# Substitutions in an antibody Fv directed at arsenate reductase

## The starting design and how it sat

The target was a bacterial glutaredoxin-dependent arsenate reductase, possibly just one domain of it, and the binder was an antibody Fv. All structures and binding effects here were computed, and none was measured.

Target sequence: MLKRIFNTSNELSKTIQLLGYNAEDLIRKNEAIFKEKYKGKSLRETEWVAAMIEHPKLMERPIVIGEKKAVVARPAEKLLELL

Starting design: VH: DVQLQESGPSLVKPSQTLSLTCSVTGDSISNYNWSWIRKFPGNRLEYMGYVNYDGDALYNPSLKSRISITRDTSKNQYYLDLNSVTTEDTATYYCANLSFSYWGQGTLVTVSA VL: DIVLTQSPATLSVTPGNSVSLSCRASQSVLDLLHWYQQKSHESPRLLIKFASTLESGIPSRFSGSGSGTDFTLSINSVETEDFGMYFCQQSLNIPYTFGGGTKLEIK

Predicted structure:
Amino acid sequence: MLKRIFNTSNELSKTIQLLGYNAEDLIRKNEAIFKEKYKGKSLRETEWVAAMIEHPKLMERPIVIGEKKAVVARPAEKLLELL
Amino acid sequence: DVQLQESGPSLVKPSQTLSLTCSVTGDSISNYNWSWIRKFPGNRLEYMGYVNYDGDALYNPSLKSRISITRDTSKNQYYLDLNSVTTEDTATYYCANLSFSYWGQGTLVTVSA
Amino acid sequence: DIVLTQSPATLSVTPGNSVSLSCRASQSVLDLLHWYQQKSHESPRLLIKFASTLESGIPSRFSGSGSGTDFTLSINSVETEDFGMYFCQQSLNIPYTFGGGTKLEIK
Repeated sequence: MLKRIFNTSNELSKTIQLLGYNAEDLIRKNEAIFKEKYKGKSLRETEWVAAMIEHPKLMERPIVIGEKKAVVARPAEKLLELL
Repeated sequence: DVQLQESGPSLVKPSQTLSLTCSVTGDSISNYNWSWIRKFPGNRLEYMGYVNYDGDALYNPSLKSRISITRDTSKNQYYLDLNSVTTEDTATYYCANLSFSYWGQGTLVTVSA
Repeated sequence: DIVLTQSPATLSVTPGNSVSLSCRASQSVLDLLHWYQQKSHESPRLLIKFASTLESGIPSRFSGSGSGTDFTLSINSVETEDFGMYFCQQSLNIPYTFGGGTKLEIK
């Protein structure tokens, strides 16, 4: 399932678990909003999740969600991990 | 600095549609998720829903048949429409960002015959 | 919906004394619990985010603690400008929900 939008912190946190990530691993650190508001800060897992919910450009996209795992669809061969 | 300002009618008759505008300055609305909240007489706050950065909305299930939240990126505004209002919809209506760190000043809307 | 129960409903205090306000959630909200102050005829003002993180510009006499289902807002040495309503709010799930509020008033 291709996923570009997360509506709640609970939904995104579950997806991060399926990715096998920490929330910070999903952050796009080259975005202006990251450099302006978040660079150099030590945030908790839930705070990173909330930042991505508030500022969707922070999050790596798209994410493909399978039954037991998820992948960031970059590069495209990462989709093979769902099989 | 991000600022939000509600505008719209202060009096609406029962069965009509309540329509409000939130004007946003200091940043583009297409970069964020934006909410509507209301406060009833007696100090009860209710989250109504939000419109996301793609223009899709998510609503409080208690309102989903009556509520519409939309946006106009060219005007940097987002909107609330609440259909079929009753006196129970009398409240102060606020716009806010999704993390609620910025709030509009609030606008009192009275629903009365 | 996640219900947030605030207690007490009203808290009378003499300025200079310290107080604690309680918020309890009907299920765990992790640390996604936030505290707001609202004075008469004003918009809510964010005080504490993520249970314990002080918002920029908020006086250090405000502090928050707790996680899961039990949360506390503490005001050390209450000042006259602190009187008003206090609300907790969860951001774990939609709909976001608020507590019923605690009114802090002069004794």

Numbering runs sequentially along each chain. Binder residues carry a VH or VL label.

VH met the target's Arg4–Asn7 loop and the stretch from Ile53 to Arg61, where VH Asn97, Leu98 and Ser99 converged on target Glu54. VL covered the target's Thr8–Asn10 segment, Arg44 and the helix that follows it, with VL Asp31 forming a salt bridge to that arginine.

## Trial 1: VH L58Q and VL F50L

The predicted effect of VH L58Q with VL F50L was weaker target engagement than in the starting design. VH Leu58 had rested against target Asn7, while VL Phe50 lay on target Glu47 and Ala50 and hydrogen-bonded through its backbone to Arg44. The variant could not be placed reliably. Losing the broad aromatic face may have mattered, but the substitutions were not tested separately.

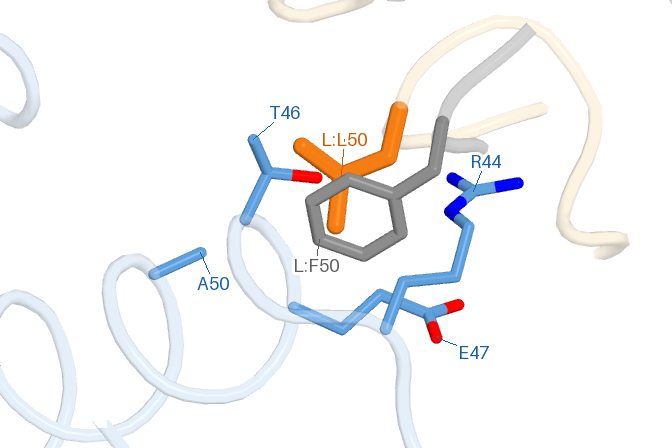
VL F50L beside target Arg44, Thr46, Glu47 and Ala50, with the old side chain gray, the new one orange and target residues blue. Here and below, any dashes link polar atoms that lie close in one sampled model; the discussion ignores those that don't recur across predictions.

## Trial 2: VL F50Y and VL Y96I

In the calculations, VL F50Y with VL Y96I appeared to compromise binding. Tyrosine kept the ring that lay on the target helix but added a hydroxyl. Isoleucine removed the ring of VL Tyr96, which had only grazed target Asn7 and Ile53. No dependable pose emerged to show which change was responsible.

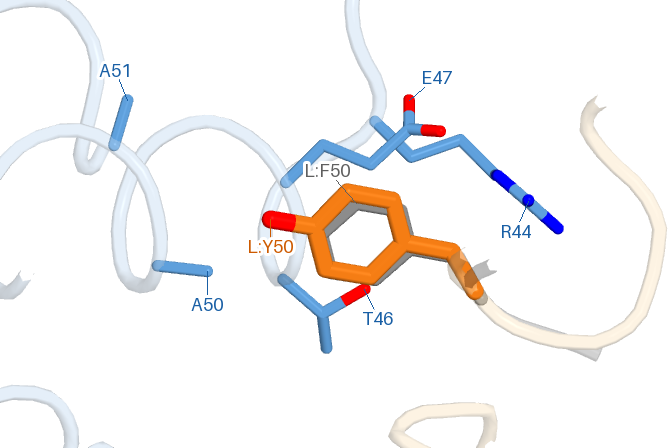
VL F50Y with target Arg44, Thr46, Glu47, Ala50 and Ala51.

## Trial 3: VL L32H and VL S52E

For VL L32H with VL S52E, the model expected binding to fall. VL Leu32 had brushed target Ser9 and Thr46, and VL Ser52 had just reached target Arg44. Glutamate could in principle pair with that arginine, but the variant's placement was too uncertain to tell, and the faint original contacts did not explain the loss.

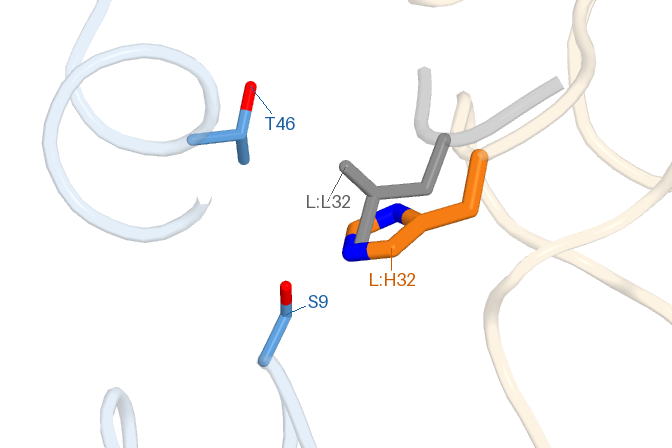
VL L32H near target Ser9 and Thr46.

## Trial 4: VH Y50S

With VH Y50S, predicted engagement was comparable to that of the working design, which was retained. VH Tyr50 had hydrogen-bonded to both the backbone and side chain of target Asn7, whereas the much shorter serine made no lasting contact. Those bonds apparently contributed little, perhaps because water can satisfy such polar groups about as well.

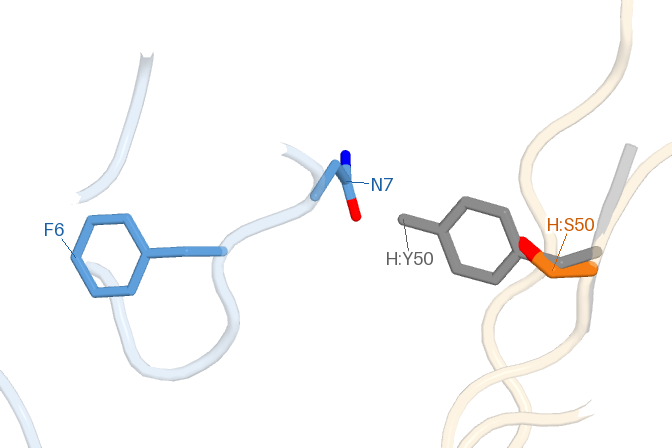
VH Y50S near target Phe6 and Asn7.

## Trial 5: VL F50Y and VL N93R

VL F50Y with VL N93R appeared to weaken modelled binding. Besides adding a hydroxyl to the ring over target Glu47 and Ala50, the pair replaced VL Asn93, a hydrogen-bond partner of target Asn10, with a long, positively charged side chain. The pose was unresolved, and either substitution could have been the cause.

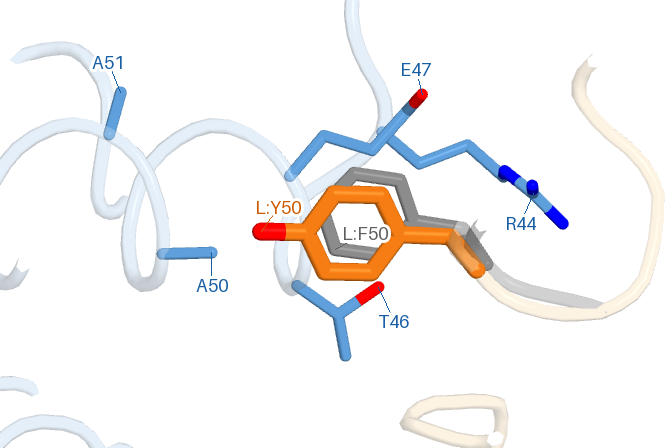
VL F50Y overlaid on the earlier design's pose, with target Arg44, Thr46, Glu47, Ala50 and Ala51.

## Trial 6: VH S99L and VL D31E

The model expected VH S99L with VL D31E to lower binding. VH Ser99 had bonded through its backbone to target Glu54. VL Asp31 had paired with target Arg44 while touching and hydrogen-bonding to Thr46. No trustworthy pose remained. Glutamate's extra carbon may have misplaced the charge, or leucine may have crowded target Glu54.

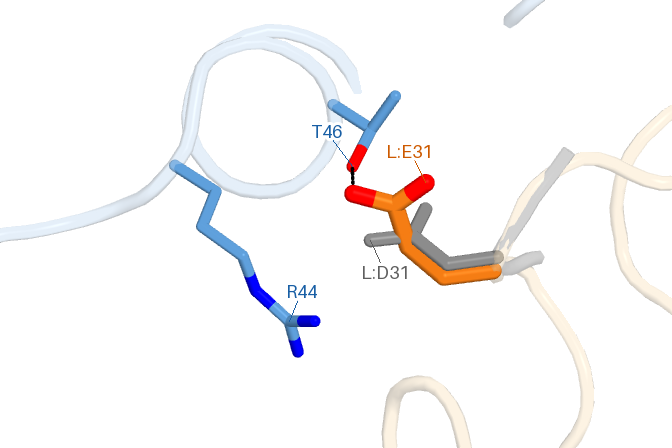
VL D31E beside target Arg44 and Thr46.

## Trial 7: VH Y53M

VH Y53M left predicted engagement about level with the working design and was not adopted. VH Tyr53 had leaned on target Pro56 and hydrogen-bonded to Arg61 and the Arg4 backbone. Methionine gave up those bonds but nestled against target Ile5 and Pro56, suggesting that nonpolar contact was enough here.

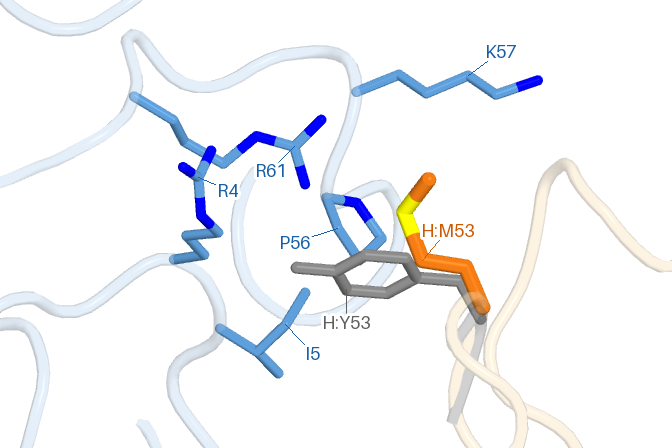
VH Y53M among target Arg4, Ile5, Pro56, Lys57 and Arg61.

## Trial 8: VL N93S

On its own, VL N93S appeared to impair computed binding. The hydrogen bond from VL Asn93 to target Asn10 could not be followed in the variant, whose placement was uncertain. Serine is polar too, so its shorter reach was a plausible explanation.

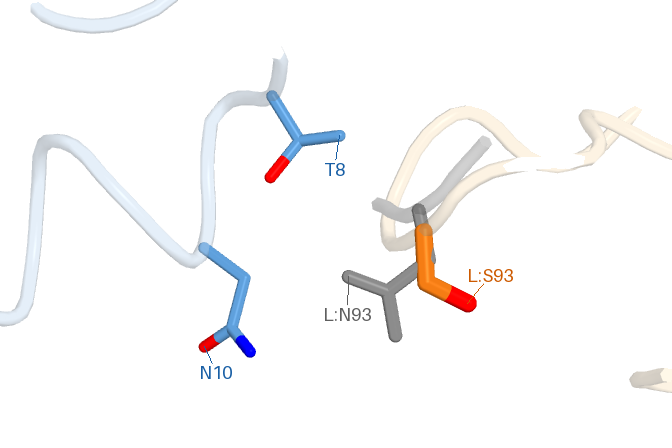
VL N93S near target Thr8 and Asn10.

## Trial 9: VH L98W and VL F50N

For VH L98W with VL F50N, binding was expected to drop. VH Leu98 had sat against target Ile53, with its backbone bonded to Glu54. Tryptophan added bulk there, while asparagine removed the VL ring covering target Glu47 and Ala50. Crowding or lost packing could each have contributed, but the model settled on no clear pose.

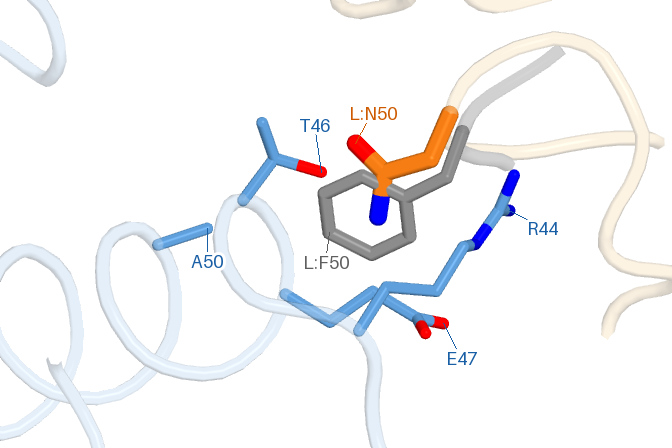
VL F50N overlaid on the earlier design's pose, with target Arg44, Thr46, Glu47 and Ala50.

## Trial 10: VH L98G and VL S52D

VH L98G with VL S52D improved predicted engagement, and this variant became the working design. VH Gly98 lost leucine's contact with target Ile53 but kept the backbone hydrogen bond to Glu54. VL Asp52 turned a glancing contact with target Arg44 into a salt bridge.

The charge pair was an attractive explanation, although glycine may also have relieved strain in the loop. Glutamate at VL 52 had fared worse alongside VL L32H, so negative charge there did not guarantee a gain.

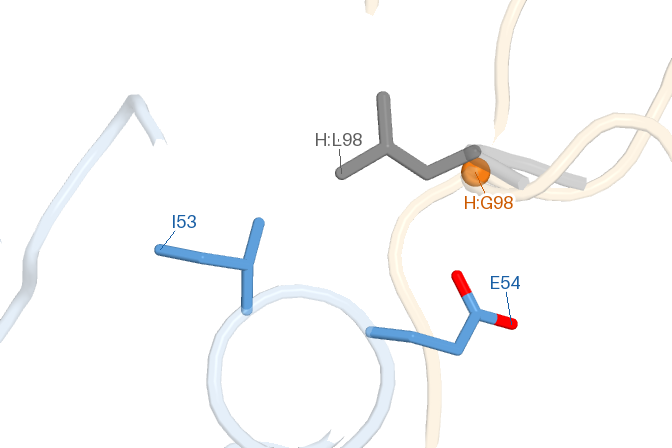
VH L98G beside target Ile53 and Glu54.

## Trial 11: VL N93D

VL N93D appeared to boost modelled binding and was carried forward. Where VL Asn93 had bonded to target Asn10, aspartate hydrogen-bonded to both Thr8 and Asn10 and also pressed against Asn10. It has nearly the same shape as asparagine, but both of its side-chain oxygens accept hydrogen bonds. Taken with the serine and arginine variants, this suggested a preference for an acceptor of just this length.

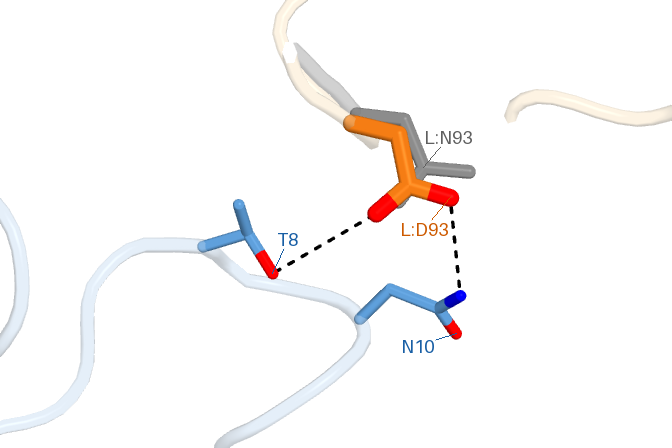
VL N93D with target Thr8 and Asn10.

## Trial 12: VH L58D and VL I94S

For VH L58D with VL I94S, the model expected binding to hold, and the working design stayed unchanged. VH Asp58 rested on target Asn7 as leucine had, while VL Ser94 kept little of isoleucine's contact with target Thr8. Elsewhere, VH Asn31 gained a hydrogen bond to target Lys57, and VL Tyr96 gained one to the target Asn7 backbone. These may have offset the lost packing.

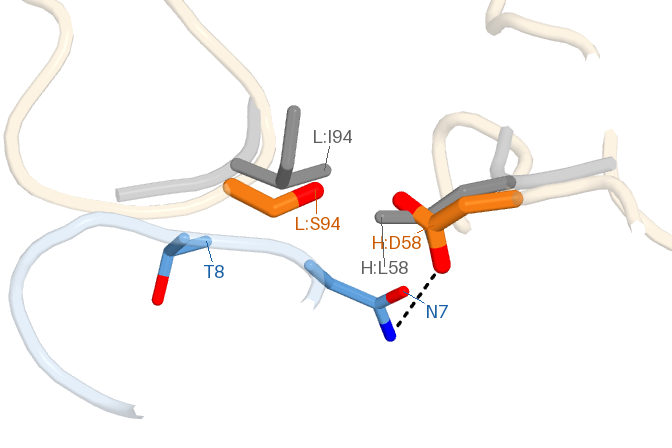
VH L58D and VL I94S with target Asn7 and Thr8.

## Trial 13: VH N33G and VL S91Q

Predicted engagement was reduced by VH N33G with VL S91Q. VH Asn33 had hydrogen-bonded to the backbone of target Ile53, whereas glycine only skimmed Glu54. VL Gln91, like the serine before it, hardly reached target Ser9. The lost backbone bond was the likelier cause, though this was not isolated.

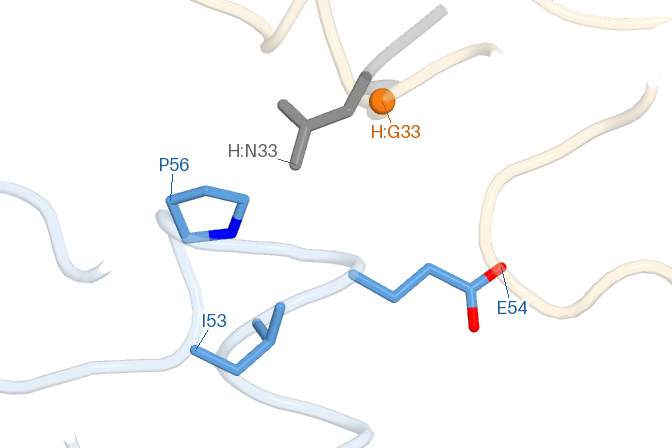
VH N33G near target Ile53, Glu54 and Pro56.

## Trial 14: VL F50R and VL L92H

VL F50R with VL L92H appeared to compromise predicted binding severely. VL Leu92 had lain against target Asn10, with a hydrogen bond between their backbones, and VL Phe50 had covered the target helix. The variant had no credible pose. Both nonpolar side chains were gone, and the new arginine may also have been repelled by target Arg44.

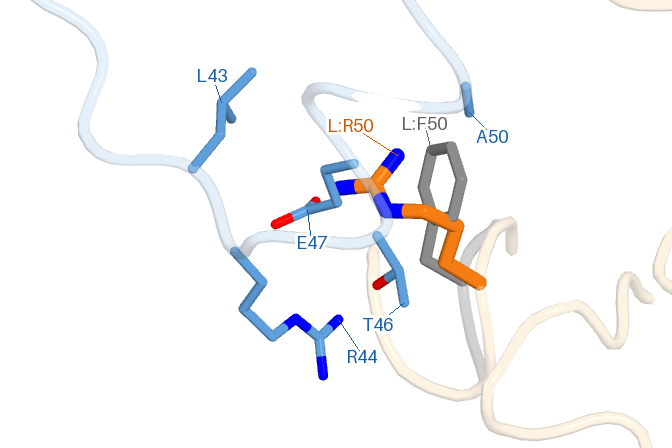
VL F50R overlaid on the earlier design's pose, with target Leu43, Arg44, Thr46, Glu47 and Ala50.

## Trial 15: VH Y50L and VH F100L

For VH Y50L with VH F100L, the model expected binding to rise, and both were kept. VH Leu50 gave up tyrosine's hydrogen bond to target Asn7, and VH Asn52 formed one instead. Neither new leucine contacted the target steadily, nor had VH Phe100. The smaller side chains may have let the loops settle differently, but direct contacts did not account for the gain.

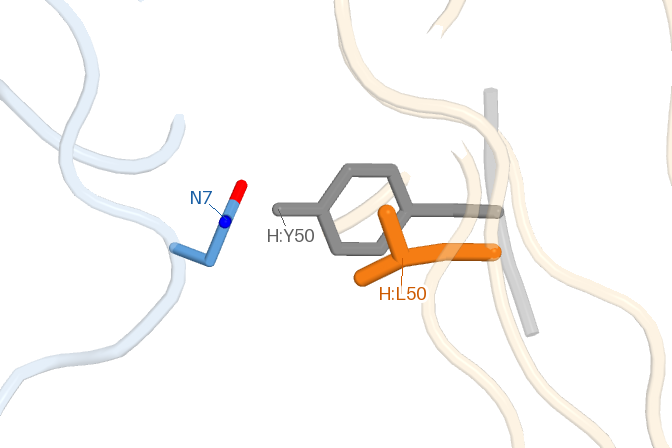
VH Y50L near target Asn7.

## The resulting design

The best design came from trial 15 and carried VH Y50L, L98G and F100L with VL S52D and N93D. Its predicted binding was far better than that of the start, although the modelled interface was only moderately certain.

Final design: VH: DVQLQESGPSLVKPSQTLSLTCSVTGDSISNYNWSWIRKFPGNRLEYMGLVNYDGDALYNPSLKSRISITRDTSKNQYYLDLNSVTTEDTATYYCANGSLSYWGQGTLVTVSA VL: DIVLTQSPATLSVTPGNSVSLSCRASQSVLDLLHWYQQKSHESPRLLIKFADTLESGIPSRFSGSGSGTDFTLSINSVETEDFGMYFCQQSLDIPYTFGGGTKLEIK

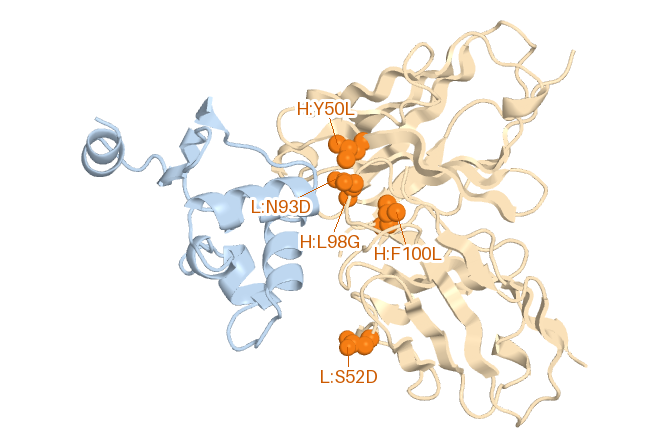
The final complex, with the target pale blue, the binder pale orange and side chains that differ from the start shown as orange spheres.

## What this target wants from a binder

The predictions favored short acidic side chains on VL: Asp31 and Asp52 around target Arg44, and Asp93 at target Thr8 and Asn10. Only the last was shown to help on its own. They also favored keeping VL Phe50 over target Glu47 and Ala50, VL Leu92 against target Asn10, and VH Asn33 at the target Ile53 backbone, although these were only ever changed in pairs.

Elsewhere on VH, the favored design had Asp54 paired with target Arg4 and Ser99 bonded to target Glu54. Either tyrosine or methionine served at VH 53 against target Pro56. VH 50 did not need its tyrosine, and side chains smaller than the originals at VH 50, 98 and 100 accompanied predicted gains.

The clearest substitution to avoid was serine at VL 93. On weaker, paired evidence, the predictions also argued against replacing VL Phe50, lengthening VL Asp31, adding bulk at VH 98 or 99, and placing arginine at VL 93.